Engineer: The target is a DUF1858 domain-containing protein from Bacillota: MTVTKQSVIGDVLDYNVDTAEFFFAIGMHCLGCPASRGETIEEACAVHGTDADELVAKINEFLAAKAAGKN

The starting binder is a nanobody: QVQLVETGGGLVQAGGSLRLSCAASGRTFSLLSMAWFRQAPGTEREFVALISLGGRTNYADSVKGRFVISRDNDKNMAYLQMNSLKSEDTAIYYCGAADYIYNIYSVTESDIDYWGQGTQVTVSS

The predicted pose of the binder on its target:
Amino acid sequence: MTVTKQSVIGDVLDYNVDTAEFFFAIGMHCLGCPASRGETIEEACAVHGTDADELVAKINEFLAAKAAGKN
Amino acid sequence: QVQLVETGGGLVQAGGSLRLSCAASGRTFSLLSMAWFRQAPGTEREFVALISLGGRTNYADSVKGRFVISRDNDKNMAYLQMNSLKSEDTAIYYCGAADYIYNIYSVTESDIDYWGQGTQVTVSS
């Protein structure tokens, strides 16, 4: 999976639950609730004052490392 | 590029307390995992504590219950509160940062992407 600013947080979490670390890092408190799961990365970053491009880049770097077998 | 600067080291009596601080710059701090390592003369650098970007923590068994790692994302600071200090805690303490820690229960120095210069902690009896 390659994540974009338009990716829905629930879909990202369902693809790889360890991505939760990034959403907690920007200040999200509840990732399992319908409101959080239905937000795009861009929407969540706007609410929390975070650079969405930076977060997307970090998530994609993490997912690429996992695909290469990093544990 | 991340720059890390440790402060708060010094001389302290056994049983005492000390708080180390690590100031970070150069990248978004909230998106870094932060760690403390230490090195006594003639030994390898050893893991002390980790706080992940998502707020999870882990400690070396030798410090668990005595040391507390924390972070302040508004100030770009990580802290190590060291209580009940022993002479065995005498070492140079290094702040480290990583873009991501893949196993918080097995952290080694090769997991750390950025290092500070270190601060000396000396515990006298």

How does it sit?

Analyst: Every structure and binding effect here is computed, and none is measured. Numbering is sequential along each chain, without an antibody scheme.

The nanobody lies across target helices. In CDR1, T28 and L31 meet target E54, while L31 and R27 lie by target K58. In CDR2, S52, G54 and R56 surround target E21, and L53 rests against it and target F22 and A25. In CDR3, D99 pairs with target K58, while Y100 and Y102 both reach target F62.

Engineer: Binder R56 forms a salt bridge with target E21. What does R56Y do?

Analyst: It scores below the parent sequence, meaning the best design so far, here the starting one. The complex cannot be placed reliably. A neutral ring cannot replace the charge pairing, which may explain the drop.

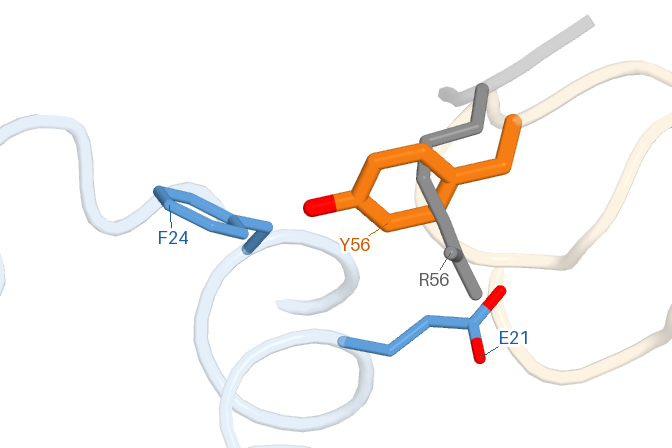
R56Y beside target E21 and F24, with the old side chain gray, the new one orange and target residues blue. Only one of the repeated predictions is pictured each time, with dashes for its possible hydrogen bonds; the text goes by what most predictions agree on, which may be fewer bonds.

Engineer: And R56K, at that same salt bridge?

Analyst: That swap is predicted to be neutral, so R56 stays. Lysine only grazes target E21, suggesting that a nearby positive charge may suffice without a firm bridge.

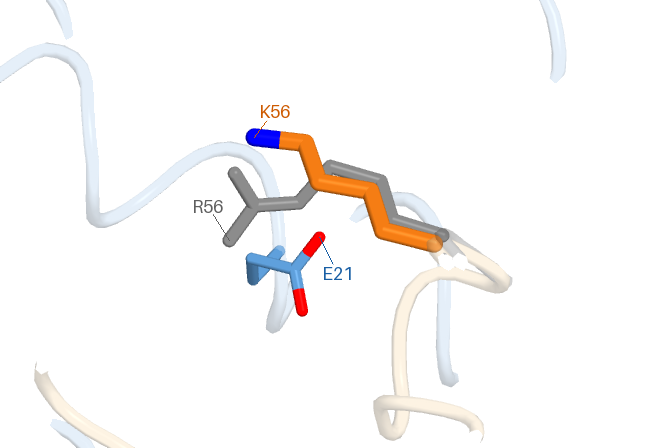
R56K beside target E21.

Engineer: Binder Y102 lies against target F62, A65, K70 and N71. How does Y102H fare?

Analyst: Predicted affinity is lower, and the binding arrangement is uncertain. Histidine's smaller, more polar ring probably covers the nonpolar surface of target F62 and A65 less well.

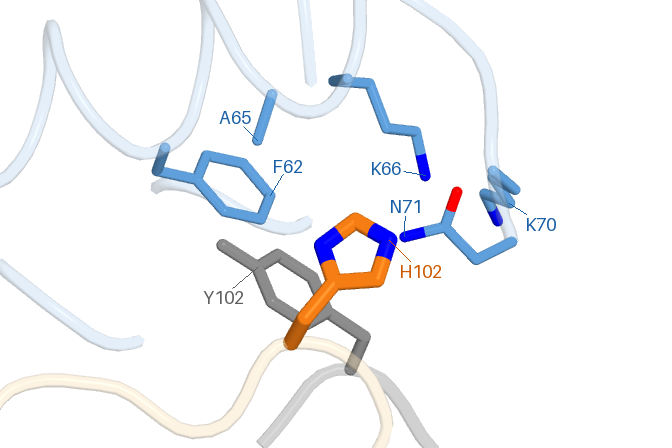
Y102H with target F62, A65, K66, K70 and N71.

Engineer: What about L53F, where the leucine touches target E21, F22 and A25?

Analyst: It is predicted to be deleterious. No dependable pose emerges, but a rigid ring may be too bulky to fit against this helix.

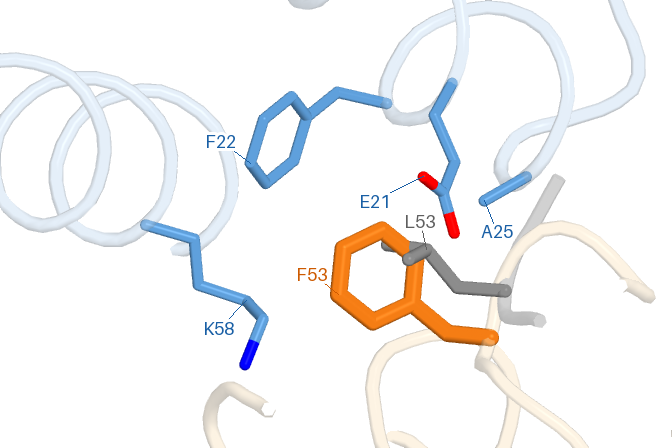
L53F with target E21, F22, A25 and K58.

Engineer: Back at the tyrosine covering target F62, A65, K70 and N71, what does Y102V give?

Analyst: The design scores below the parent sequence, with its placement unresolved. Valine is hydrophobic, but likely too short to span that surface.

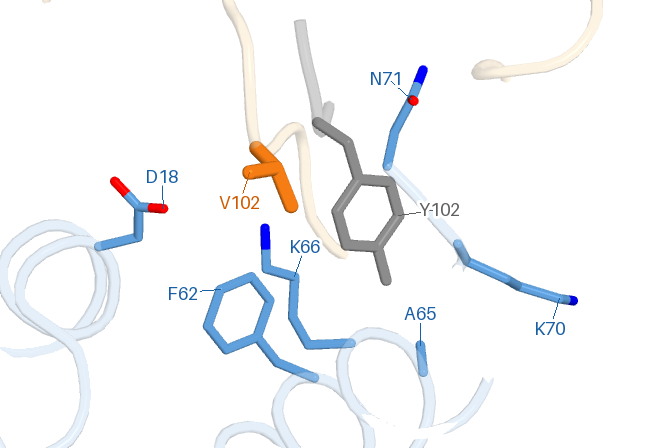
Y102V with target D18, F62, A65, K66, K70 and N71.

Engineer: Binder L32 just brushes target K58. What happens with L32I?

Analyst: Predicted affinity is about the same, and L32 stays. Isoleucine makes no consistent contact with the target, so this side chain seems peripheral.

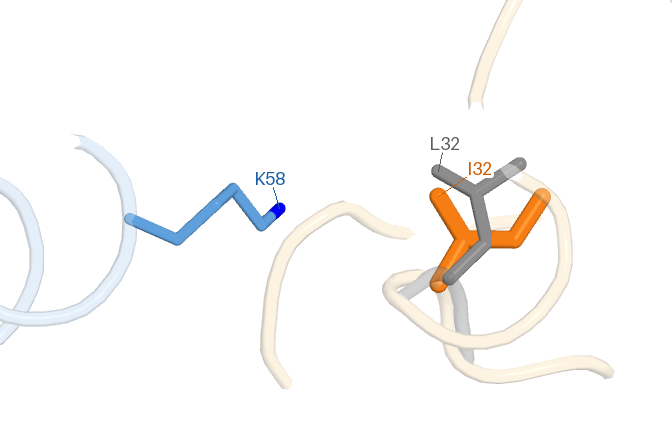
L32I near target K58.

Engineer: The backbone of binder G54 hydrogen-bonds to target E21. How about G54Q?

Analyst: Predicted affinity is lower, and there is no trustworthy pose to inspect. Glycine permits tight turns and close approach, so adding a side chain may strain the loop or crowd the target.

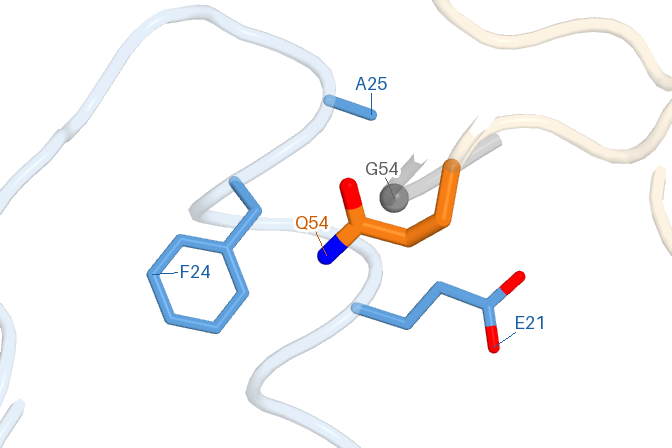
G54Q with target E21, F24 and A25.

Engineer: Binder Y100 hydrogen-bonds to the backbone of target D18 and contacts target E21, F22 and F62. What does Y100M do?

Analyst: It scores far above the starting design and becomes the parent sequence. Methionine keeps target F22 and F62, gives up D18 and E21, and reaches K58 and E61. The salt bridges from binder R56 to target E21 and binder D99 to target K58 both disappear. A flexible, nonpolar chain probably fits between the helices well enough to outweigh those polar losses.

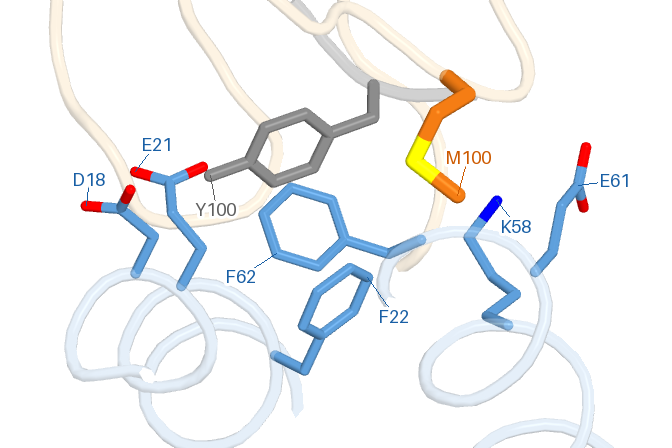
Y100M with target D18, E21, F22, K58, E61 and F62.

Engineer: Binder S52 hydrogen-bonds to target E21. What comes of S52M?

Analyst: The design scores level with the parent sequence, so serine stays. Methionine leans against target E21, and that packing may offset the lost hydrogen bond.

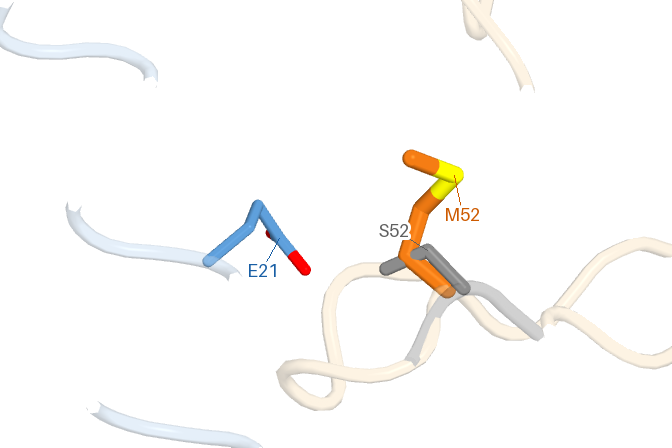
S52M beside target E21.

Engineer: Binder Y102 now rests on target F62, A65 and K70. And Y102L?

Analyst: Predicted affinity is much lower, with no convincing arrangement of the complex. Hydrophobicity alone appears insufficient, since leucine lacks tyrosine's reach and flat face.

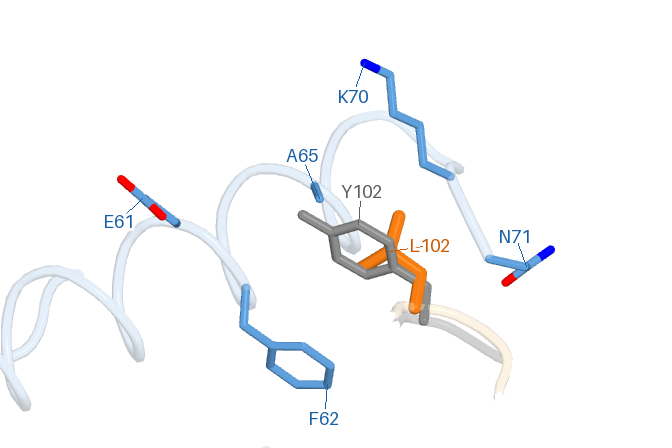
Y102L with target E61, F62, A65, K70 and N71.

Engineer: Binder L31 sits against target E54 and K58, with a backbone hydrogen bond to the latter. How does L31F compare?

Analyst: It is predicted to be neutral and is not kept. Phenylalanine touches target A25, I26 and L55 as well as E54 and K58, and binder R56 regains its bridge to target E21. The backbone hydrogen bond is gone, however, which may cancel the benefit of broader contact.

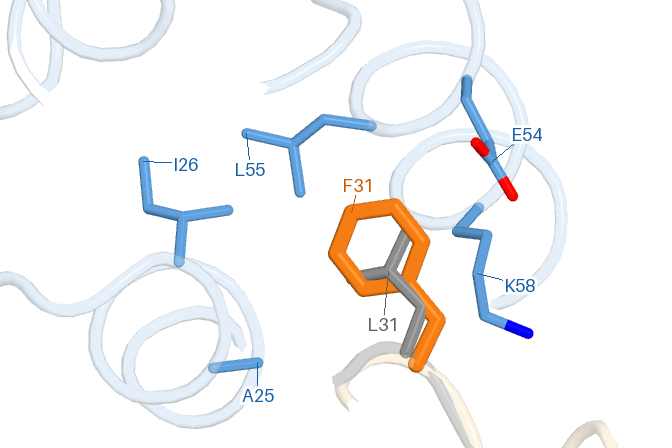
L31F with target A25, I26, E54, L55 and K58.

Engineer: Binder L53 currently touches target F22 and A25. What about L53M?

Analyst: Predicted affinity is higher, and the swap joins Y100M in the parent sequence. Methionine holds those contacts and extends to target K58. Its unbranched chain can probably bend through a space that phenylalanine fits poorly.

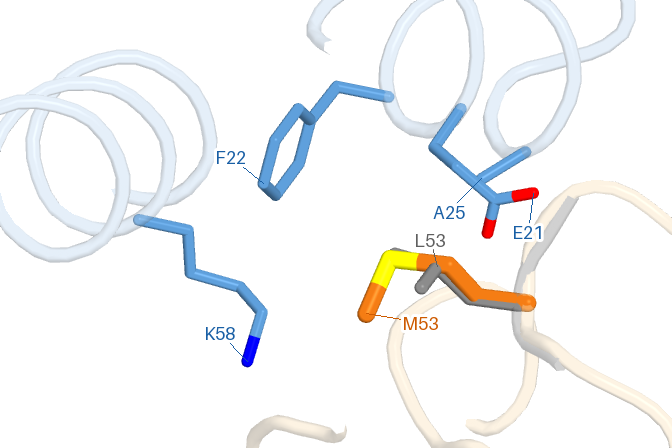
L53M with target E21, F22, A25 and K58.

Engineer: Binder S30 makes only glancing contact with target A25. What does S30K do?

Analyst: It is predicted to be beneficial and is carried forward too. Lysine hydrogen-bonds to the backbone of target H48 and to target T50, also lying against the threonine. Its length likely lets it reach polar partners beyond serine's range.

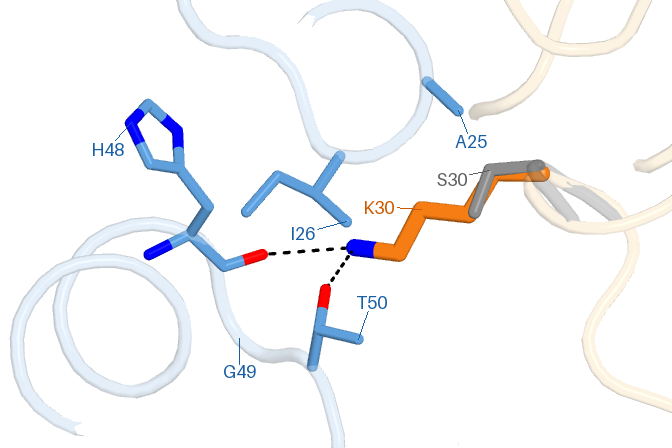
S30K with target A25, I26, H48, G49 and T50.

Engineer: What of G54N, at the glycine whose backbone bonds to target E21?

Analyst: That design scores far below the parent sequence and cannot be positioned with confidence. Asparagine often substitutes for glycine in turns, so this result, alongside glutamine's, suggests there is little room for a side chain.

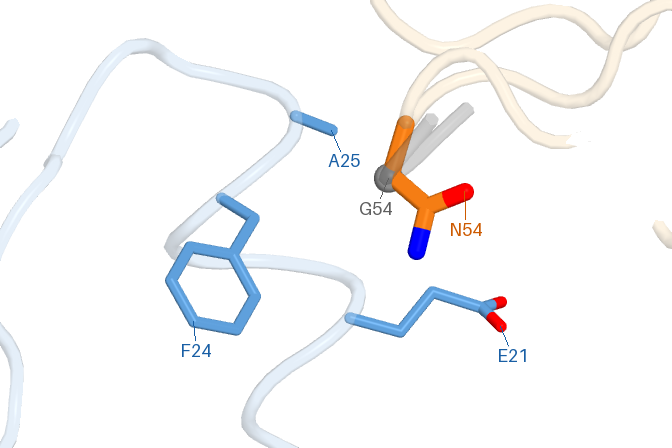
G54N with target E21, F24 and A25.

Engineer: Binder K30 bonds to target T50 and the backbone of target H48. How does K30R do?

Analyst: Predicted affinity is lower. Arginine leaves those partners, settling against target A25 and hydrogen-bonding to the backbone of target I26. The charge is unchanged, so lysine's advantage probably lies in how its compact tip fits.

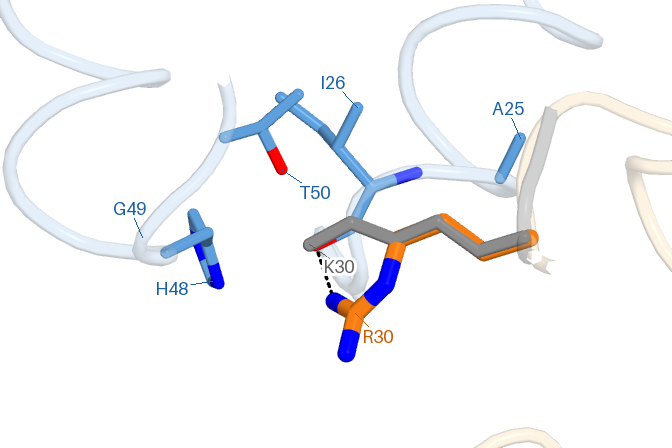
K30R with target A25, I26, H48, G49 and T50.

Engineer: And S52I, replacing the serine that hydrogen-bonds to target E21?

Analyst: The swap is predicted to be deleterious. Isoleucine trades the bond for packing against target E21, as methionine does without penalty, so the contacts do not explain the difference. Branching near the backbone could matter, as could the changed parent sequence.

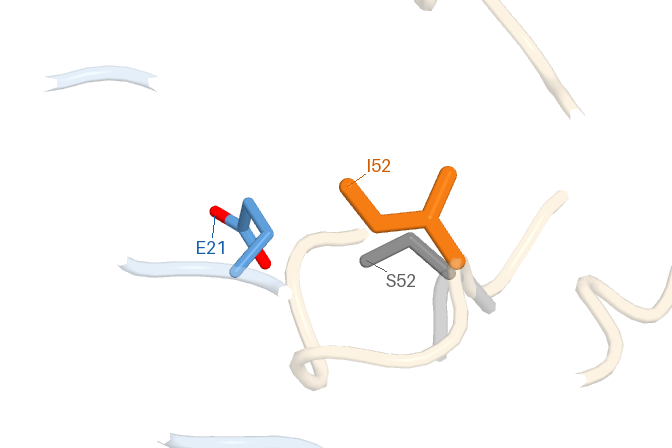
S52I beside target E21.

Engineer: Binder L31 still meets target E54 and K58, with its backbone bonded to that lysine. What does L31Y give?

Analyst: It scores far below the parent sequence, and its pose is too uncertain to assign contacts. Since phenylalanine is tolerated in an earlier design, the added hydroxyl is a plausible cause, perhaps crowded or buried without a partner.

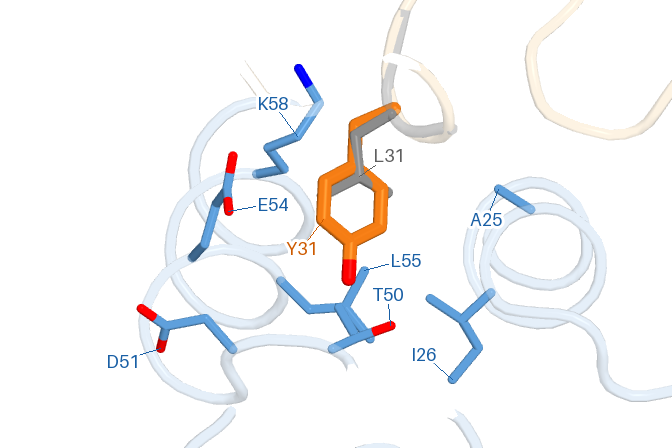
L31Y laid onto the earlier design's pose, with target A25, I26, T50, D51, E54, L55 and K58.

Engineer: How about Y102I, where the tyrosine covers target F62, A65 and K70?

Analyst: Predicted affinity is much lower. Isoleucine touches the same residues plus target N71, which binder N103 now also meets, so lost partners do not account for the result. With histidine, valine and leucine also scoring lower, tyrosine's large ring or its hydroxyl probably matters.

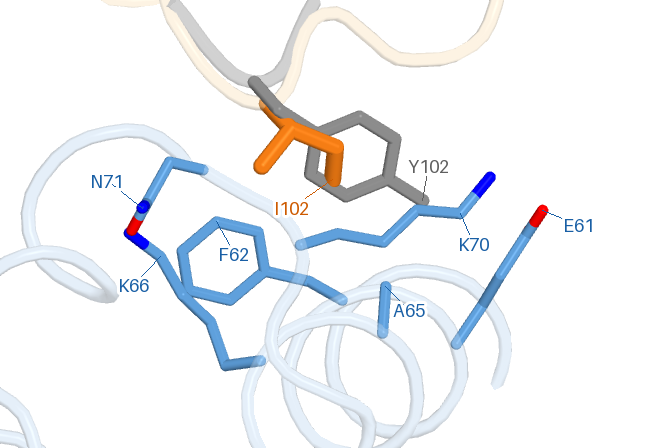
Y102I with target E61, F62, A65, K66, K70 and N71.

Engineer: Which design comes out best overall?

Analyst: S30K+L53M+Y100M, which scores far above the starting design and has a confidently predicted interface. Its sequence is: QVQLVETGGGLVQAGGSLRLSCAASGRTFKLLSMAWFRQAPGTEREFVALISMGGRTNYADSVKGRFVISRDNDKNMAYLQMNSLKSEDTAIYYCGAADMIYNIYSVTESDIDYWGQGTQVTVSS

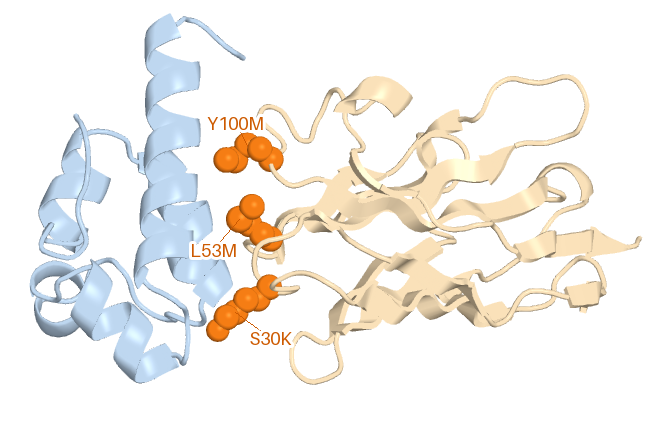
The whole final complex, with the target pale blue, the binder pale orange and the side chains of S30K+L53M+Y100M as orange spheres.

Engineer: What does this target want from a binder?

Analyst: The predictions favor flexible, nonpolar side chains at the center, with binder M53 and M100 sharing target F22 and K58. Beside them, they favor tyrosine at binder position 102, covering target F62, A65 and K70.

Polar contacts ring that core. Binder K30 reaches target T50 and the H48 backbone, while binder S52, the G54 backbone and R56 hold target E21, with the salt bridge present again in the final model. That corner favors glycine at 54, seemingly a positive charge at 56, and serine or methionine at 52. Binder position 31 takes leucine or phenylalanine against target E54 and K58. Binder T28 and the D99 backbone hydrogen-bond to those same target residues, respectively, though no swap tests them.

On the binder, the predictions argue against replacing Y102 with smaller residues, adding a side chain at 54, and placing phenylalanine at 53, tyrosine at 31 or 56, isoleucine at 52 or arginine at 30. Touching more of the target does not by itself raise predicted affinity, and a side chain's shape appears to matter as much as its charge or hydrophobicity.